# Nanobody design against a ProQ/FINO family protein from Enterobacteriaceae

Target: MKKYSLPGVSAPQHTEAPTQDSSPTAARKPLSKRQRKNRKYHRNWLARLAKMWPQAFDLQNPRPLAVGIMDAIAAELNAMGIGGLGTSRIAVHHHTTRINYLRALAAGGPRYNLHGEPEGEVTAEQQQRAAETLKAIAEKIGMSVNEGEP

Starting nanobody, numbered sequentially: QVQLVESGGGSVQAGGSLRLSCAASGYTSSNPFLGWFRQAPGKEREGVAALIPGVDVKYYADSVKGRFTVSLDNAKNTVYLQMNSLKPEDTALYYCAAYEIELYGGIVIIEKSYWGQGTQVTVSA

Predicted structure:
């Protein structure tokens, strides 16, 4: 079928700093079959973005994205005459909720546009919120290990 | 592959200090969590202290706050645990750990964990 563009996936039109709905929970249980399949699709779509715009989507060492990143993606896809905005939005959401992206926000500094140029900055509030999320993750991991893992 | 080797354990009297070291090799940015855990005889393993490299984020268990300090020397790929004001209840086998983790759908997923063999800390009354 054309795509797994899931009708139930509600994502903002624009790339945002870490959202409130990215609050961490302890992840001691395995993902369901559906969750694993969706994660594979999300990883594949993100890999496509990284090939198309490698200066913006460095998966190993991400940098904060410019606020208007989705508008920029939309404009370039339209200029190339190709589709894929829906899957790109899902992929960007996946990218910006990864732990290494949170680490980039917590470090602060410039935001970067689709071509790797500085465009905006991480605010002090955004930086602090990312740091608080990372601390909560570290705490959850410590609690999860106490449940009998070696 | 990540390999972790602890050292610095030993016996001290209450009120004393020790510094544990954890030499990490094969560590990459995919292992964003480094930490110290301990297990006393007959008890479950518990988290003691942790850090996330590259940012000023540290976690301490309530039982050790103000007494223990975790740090990382990036040049030597070595995690330290400075333990001050030691108490008999700190007696345990101390492990260094590294985690490969992923956030997906707001859930923390531990993909892999790596553990050292442990170093014994014994605190006499």
């Amino acid at each position: 079928m054309k795509k797994y563009s899931l009708p139930g996936v509600s994502a903002p039109q624009h790339t945002e700093a870490p959202t409130q709905d990215s609050s961490p929970t302890a992840a001691r249980k395995p993902l369901s079959k559906r969750q694993r399949k969706n994660r594979k699709y999300h990883r594949n779509w993100l890999a496509r973005l990284a090939k198309m715009w490698p200066q913006a989507f460095d998966l190993q060492n991400p940098r904060p994205l410019a606020v208007g990143i989705m508008d920029a993606i939309a404009a370039e896809l339209n200029a190339m005459g190709i589709g894929g905005l829906g899957t790109s939005r899902i992929a960007v959401h996946h990218h910006t909720t990864r732990i290494n992206y949170l680490r980039a926000l917590a470090a602060g500094g410039p935001r970067y546009n689709l071509h790797g140029e500085p465009e905006g900055e991480v605010t002090a509030e955004q930086q602090q919120r990312a740091a608080e999320t990372l601390k909560a993750i570290a705490e959850k991991i410590g609690m999860s290990v106490n449940e009998g893992e070696p | 592959q990540v390999q972790l080797v602890e050292s610095g354990g030993g016996s001290v009297q209450a009120g004393g200090s020790l510094r544990l070291s954890c030499a990490a090799s094969g560590y990459t940015s995919s292992n964003p969590f480094l930490g110290w855990f301990r297990q006393a005889p007959g008890k479950e393993r518990e988290g003691v202290a942790a850090l996330i490299p590259g940012v000023d984020v540290k976690y301490y268990a309530d039982s050790v706050k103000g007494r223990f300090t975790v740090s990382l020397d990036n040049a030597k790929n070595t995690v330290y645990l400075q333990m001050n004001s030691l108490k008999p209840e700190d007696t345990a086998l101390y492990y260094c750990a590294a985690y490969e983790i992923e956030l997906y759908g707001g859930i923390v997923i531990i993909e892999k964990s790596y553990w050292g063999q442990g170093t014994q800390v014994t605190v006499s009354a």

All structures and binding outcomes here are computed estimates, and none has been measured.

## Mutant 1

Q: Glu102 in the nanobody's CDR3 forms salt bridges with target Arg39 and Arg43 and packs against Arg39. What does E102D do?

A: It scores level with the starting design, which remains the incumbent. The pose shifts and the packing on Arg39 goes, but aspartate keeps both salt bridges. Charge probably matters more here than length.

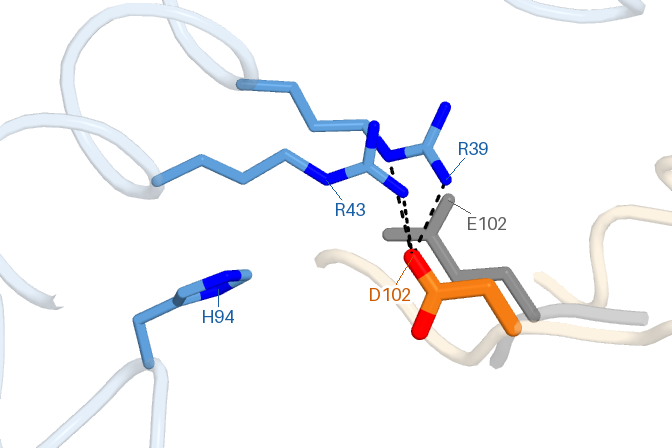
E102D beside target Arg39, Arg43 and His94, with the old side chain gray, the new one orange and target residues blue. Dashes in these pictures mark polar contacts in a single prediction; only those that persist from model to model count as bonds in the text.

## Mutant 2

Q: The backbone of CDR1 Ser29 hydrogen-bonds to target Arg103, CDR2 Val55 packs on target Arg103, Ala106 and Ala107, and CDR3 Glu111 pairs with target Arg39 and Arg43. How do S29N, V55M and E111Y fare together?

A: The calculation strongly disfavors them. No reliable binding pose emerges, so no single edit can be blamed.

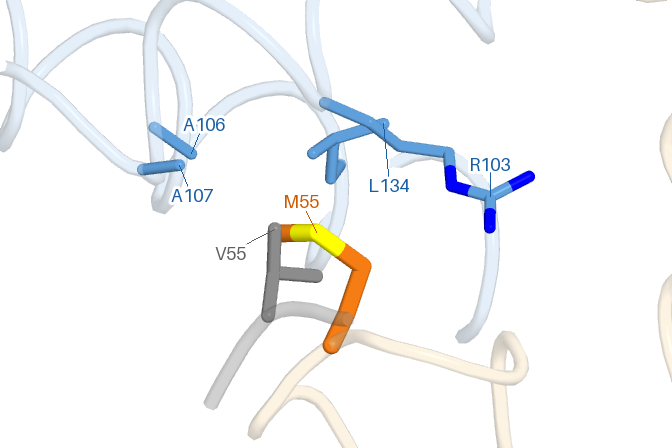
V55M with target Arg103, Ala106, Ala107 and Leu134.

## Mutant 3

Q: In CDR3, Glu102 pairs with target Arg39 and Arg43, Leu103 touches target Ile99, Leu102 and Ile137, and Ile107 rests on target Ala27. What follows from E102L, L103Y and I107N?

A: The mutant scores below the incumbent. In a shifted pose, the new leucine meets target His94, the tyrosine packs on target Leu102, Thr133 and Ile137 and bonds backbone to backbone with Thr97, and the asparagine finds no stable partner. Losing the salt bridges may contribute, as may the nanobody's Tyr104 letting go of target Arg39.

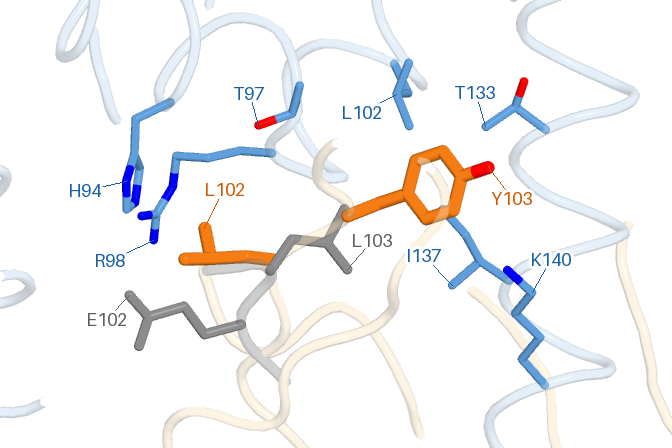
L103Y and E102L with target His94, Thr97, Leu102, Thr133 and Ile137.

## Mutant 4

Q: CDR2 Pro53 hydrogen-bonds to target Arg103 through its backbone. What is the effect of P53R?

A: It is predicted to be harmless, without displacing the incumbent. The pose moves but the bond survives, plausibly because arginine offers the same backbone carbonyl.

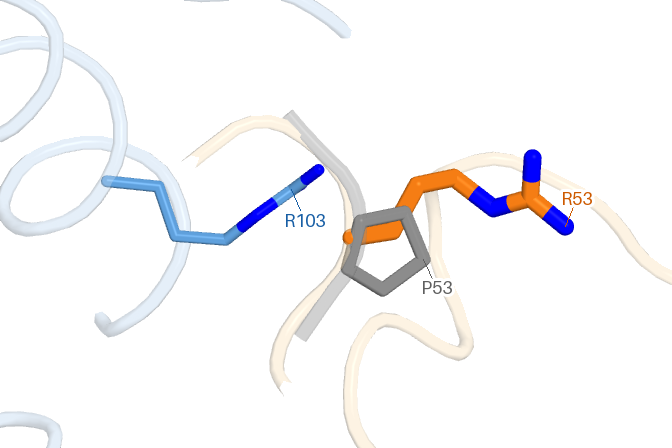
P53R beside target Arg103.

## Mutant 5

Q: CDR1 Asn31 has no lasting contact with the target. How does N31T compare?

A: It scores above the incumbent and replaces it. Threonine makes no lasting contact either, but nearby Ser29 gains hydrogen bonds to target Asn100 and the backbone of Gln60, and the nanobody's Phe33 gains packing on target Ile99. The benefit seems indirect, perhaps because a beta-branched residue helps shape the loop.

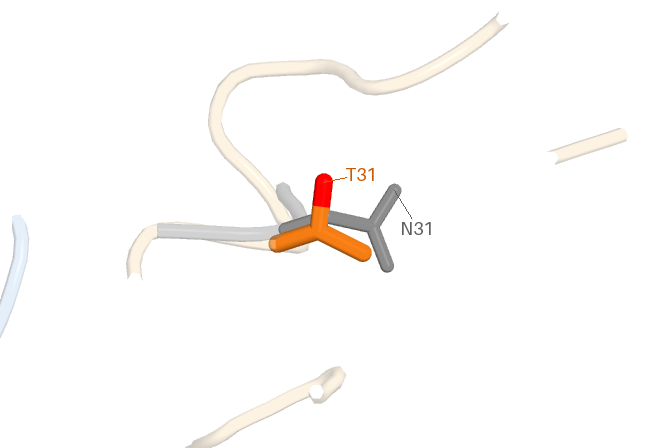
N31T, with no target residue close enough to draw.

## Mutant 6

Q: CDR3 Tyr104 packs against target Arg39, His42 and His94, hydrogen-bonding to His42 and the Arg39 backbone. What happens with Y104T?

A: The edit is predicted to be harmful. The pose shifts and threonine holds none of those partners. It has a hydroxyl, but probably lacks the reach and flat surface that tyrosine's ring provides.

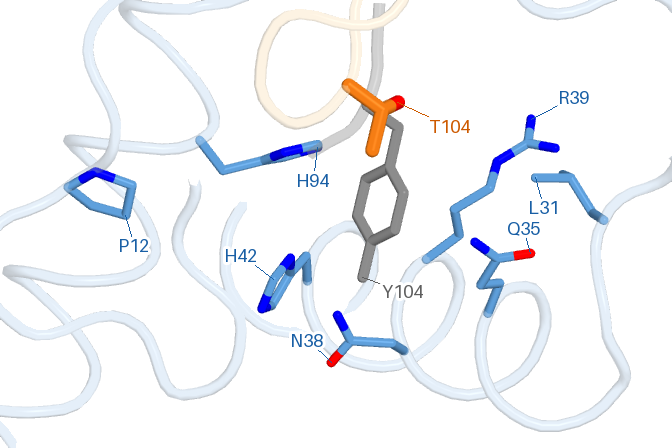
Y104T with target Arg39, His42 and His94.

## Mutant 7

Q: Along CDR3, Glu102 pairs with target Arg39 and Arg43, Leu103 packs on target Ile99 and Ile137, and Tyr104 engages target Arg39, His42 and His94. What do E102L, L103N and Y104K do?

A: They score far below the incumbent, and the complex cannot be modelled with confidence. Removing an acid, a hydrophobic side chain and an aromatic ring at once plausibly dismantles the loop's grip.

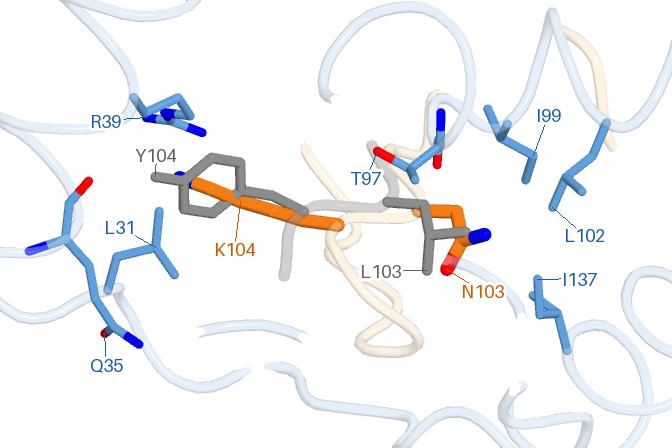
L103N and Y104K laid onto the earlier design's pose, with target Arg39, Ile99 and Ile137.

## Mutant 8

Q: CDR1 Ser29 hydrogen-bonds to target Gln60 and Asn100. In CDR3, Tyr104 lies against target Arg39, His42 and His94, and Ile109 against target Leu31. How do S29G, Y104R and I109L fare?

A: The combination is predicted to be very harmful. In an altered pose, glycine and arginine only graze the old partners, leucine has no stable contact, and the nanobody's Glu102 loses target Arg43. A positive charge near target Arg39 may be unwelcome, though the edits cannot be separated.

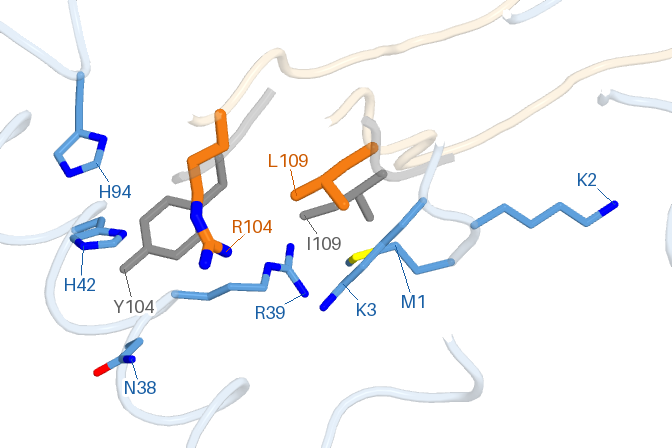
Y104R and I109L with target Met1, Lys2, Arg39, His42 and His94.

## Mutant 9

Q: CDR3 Ile107 only brushes target Thr25, Ala27 and Gln35. What does I107H change?

A: The calculation shows no real preference, so the incumbent stays. Histidine makes just a glancing contact with target Asp21, suggesting that this side chain contributes little.

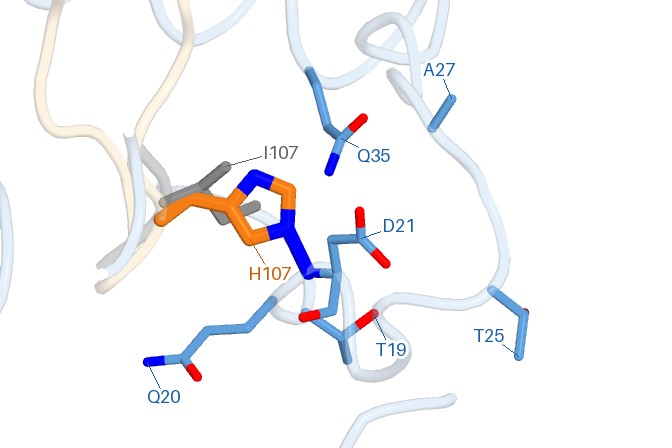
I107H with target Asp21, Thr25, Ala27 and Gln35.

## Mutant 10

Q: CDR2 Ile52 packs on target Arg103 and Leu134. In CDR3, Ile101 packs on target Ile99 and Ile141, and Gly106 bonds backbone to backbone with target Thr25. What comes of I52P, I101L and G106D?

A: This set is heavily disfavored by the calculation. Leucine keeps the old packing and aspartate forms a salt bridge with target Lys3, but proline loses both partners. Proline is a plausible culprit, since it could also distort CDR2, but it is not tested alone.

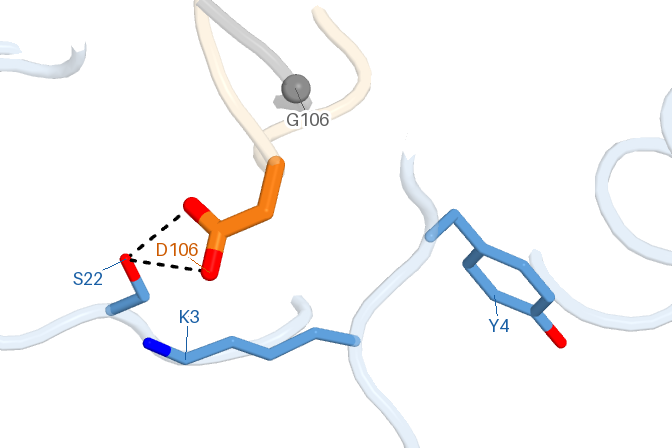
G106D with target Lys3, Tyr4 and Ser22.

## Mutant 11

Q: CDR2 Lys58 skims target Lys135. In CDR3, Gly105 has no regular partner and Gly106 shares a backbone hydrogen bond with target Thr25. What about K58R, G105D and G106N?

A: They score about even with the incumbent and are not kept. Arginine still skims Lys135, aspartate grazes target Gln35, and asparagine packs on target Val9 and bonds to its backbone. The loop seems to swap partners along the target's N-terminal stretch without net gain.

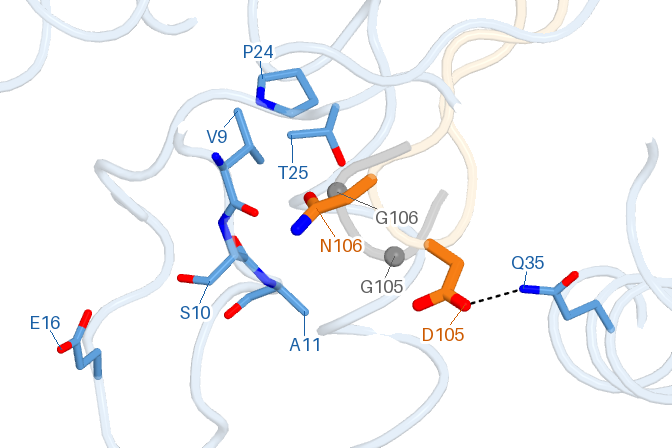
G106N and G105D with target Val9, Thr25 and Gln35.

## Mutant 12

Q: CDR3 Tyr104 both packs and hydrogen-bonds in the site formed by target Arg39, His42 and His94. How does Y104I perform?

A: The calculation disfavors it. The pose shifts, and isoleucine is left with a faint contact to Arg39. Hydrophobicity alone apparently cannot replace a long aromatic side chain with a polar tip.

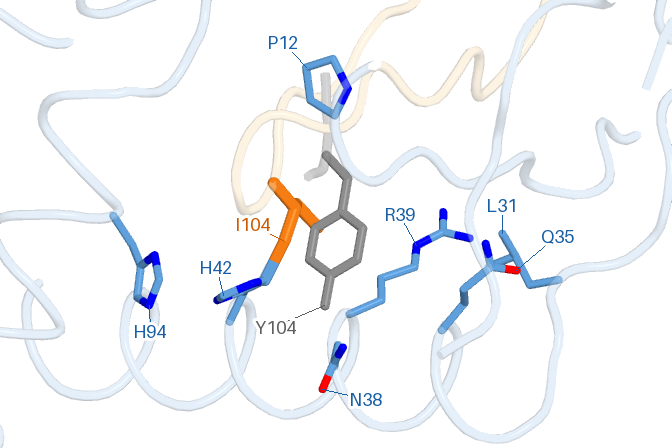
Y104I with target Arg39, His42 and His94.

## Mutant 13

Q: Y104G removes the CDR3 side chain that meets target Arg39, His42 and His94. What results?

A: The mutant scores far below the incumbent. Glycine holds nothing, and CDR1 also suffers: Ser29 loses its bonds to target Gln60 and Asn100, and Pro32 leaves target Arg103. An empty site and a floppier loop may unsettle the wider interface.

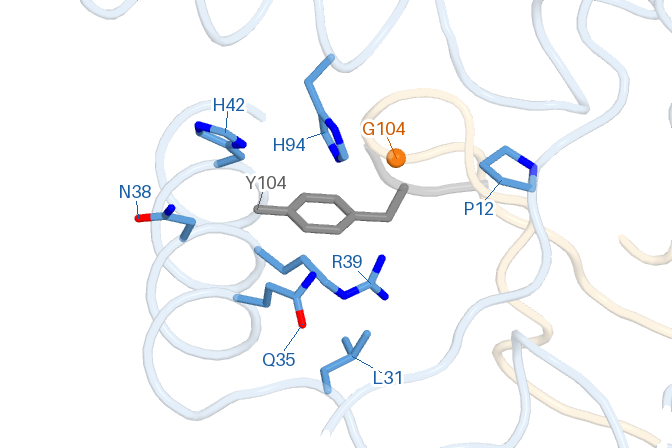
Y104G with target Arg39, His42 and His94.

## Mutant 14

Q: With Thr31 in place, CDR2 Pro53 still bonds to target Arg103 through its backbone. What does P53R do in this setting?

A: Again it is predicted to be harmless, and the incumbent is unchanged. The bond persists, consistent with an interaction that depends little on the side chain.

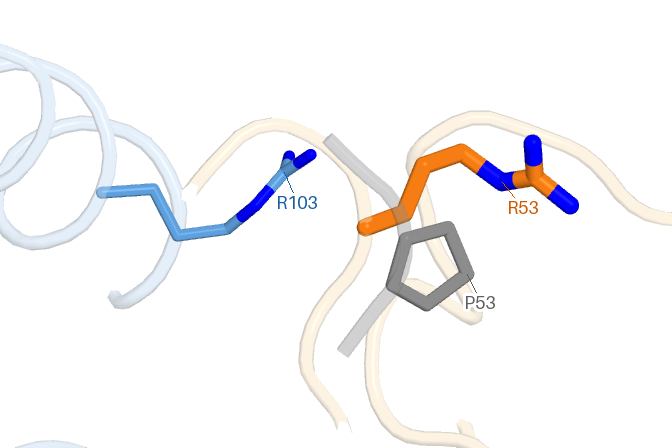
P53R next to target Arg103.

## Mutant 15

Q: CDR1 Phe33 packs on target Ile99, Ile137, Ala138 and Ile141. How does F33Y compare?

A: It is predicted to be helpful and joins Thr31 in the incumbent. Tyrosine keeps only Ala138 and Ile141, while the nanobody's Tyr59 gains target Gly142. The ring still suits this nonpolar helix face, but no hydrogen bond from the hydroxyl to the target appears, and the contacts leave the gain unexplained.

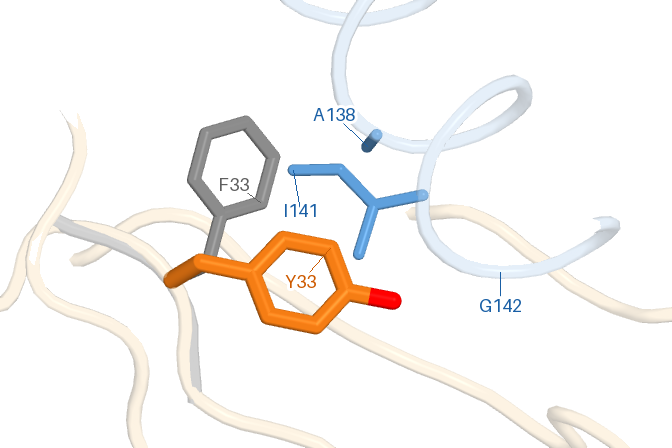
F33Y with target Ala138, Ile141 and Gly142, the old binder laid onto the new pose.

## Mutant 16

Q: The backbone of CDR2 Pro53 bonds to target Arg103. In CDR3, Tyr99 packs on target Ile141 and Glu111 pairs with target Arg39. What do P53R, Y99A and E111K do together?

A: The calculation favors the mutant, and all three edits enter the incumbent. Arg53 keeps the backbone bond but brings like charge near target Arg103, Lys111 sits near target Arg43, and Ala99 loses contact. These changes do not explain the gain. Removing tyrosine may allow repacking, since the nanobody's Ile110 now reaches target Ile141 and its Trp115 reaches target Val145, but no edit can take the credit alone.

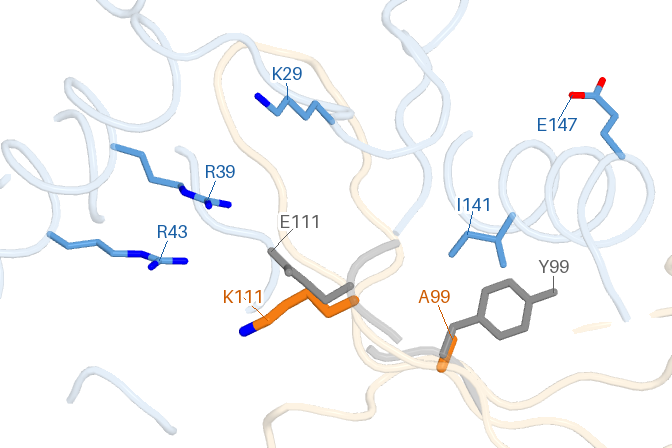
E111K and Y99A with target Arg39, Arg43 and Ile141.

## Mutant 17

Q: CDR1 Tyr33 rests on target Ala138 and Ile141. What is the effect of Y33L?

A: It scores far below the incumbent. Leucine touches the same residues, yet the nanobody's Ser29, Glu44 and Arg45 lose contacts with target Arg103, Asn146 and Pro150, respectively. A broad aromatic ring may be needed to seat the nanobody properly.

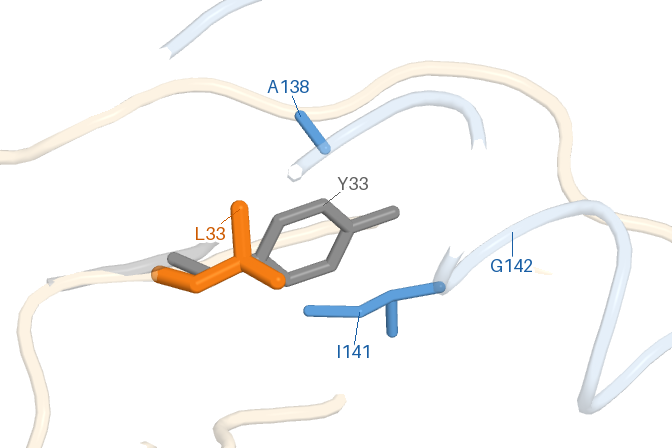
Y33L with target Ala138, Ile141 and Gly142.

## Mutant 18

Q: CDR2 Val57 packs on target Ala131, Leu134 and Lys135. How does V57I fare?

A: The edit is predicted to be harmful, so valine stays. Isoleucine has the same partners, leaving the cause unclear, though its extra carbon may crowd a snug fit against the helix.

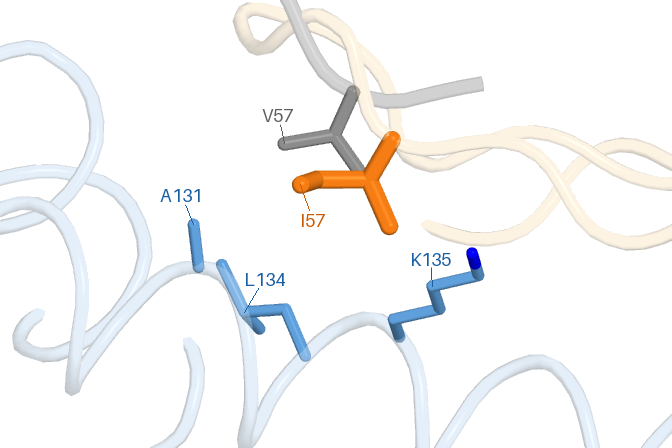
V57I with target Ala131, Leu134 and Lys135.

## What the target wants

The best design is mutant 16, which carries N31T, F33Y, P53R, Y99A and E111K. It scores far above the start and has a confidently predicted interface.

Final nanobody: QVQLVESGGGSVQAGGSLRLSCAASGYTSSTPYLGWFRQAPGKEREGVAALIRGVDVKYYADSVKGRFTVSLDNAKNTVYLQMNSLKPEDTALYYCAAAEIELYGGIVIIKKSYWGQGTQVTVSA

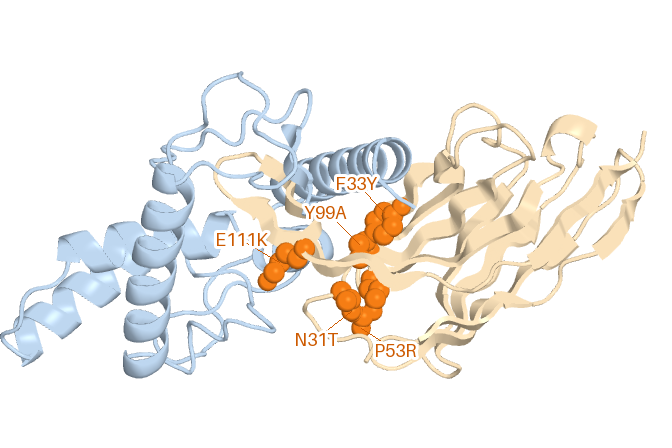
The whole final complex, with the target pale blue, the nanobody pale orange and side chains that differ from the start as orange spheres.

The predictions favor aromatic residues at two nanobody positions: tyrosine at 104, against target Arg39, His42 and His94, and tyrosine ahead of phenylalanine at 33, against target Ala138 and Ile141. They also prefer threonine to asparagine at 31 and valine to isoleucine at 57.

In the favored models, an acid at 102 pairs with target Arg39 and Arg43. The nanobody's Ile52, Val55, Ile101 and Leu103 cover the helical surface around target Ile99, Arg103, Leu134 and Ile137, although none of these four is tested alone. Framework Phe37 and Trp115 pack on target Val145. Nanobody residues 106 to 110 run along the target's N-terminus, but their partners vary between models and are less certain.

Positions 53 and 107 tolerate the substitutions tried alone, and the best design does without Tyr99 and Glu111. The calculations argue against small or aliphatic residues at 104, leucine at 33, extra bulk at 57, and changing positions 102 to 104 wholesale.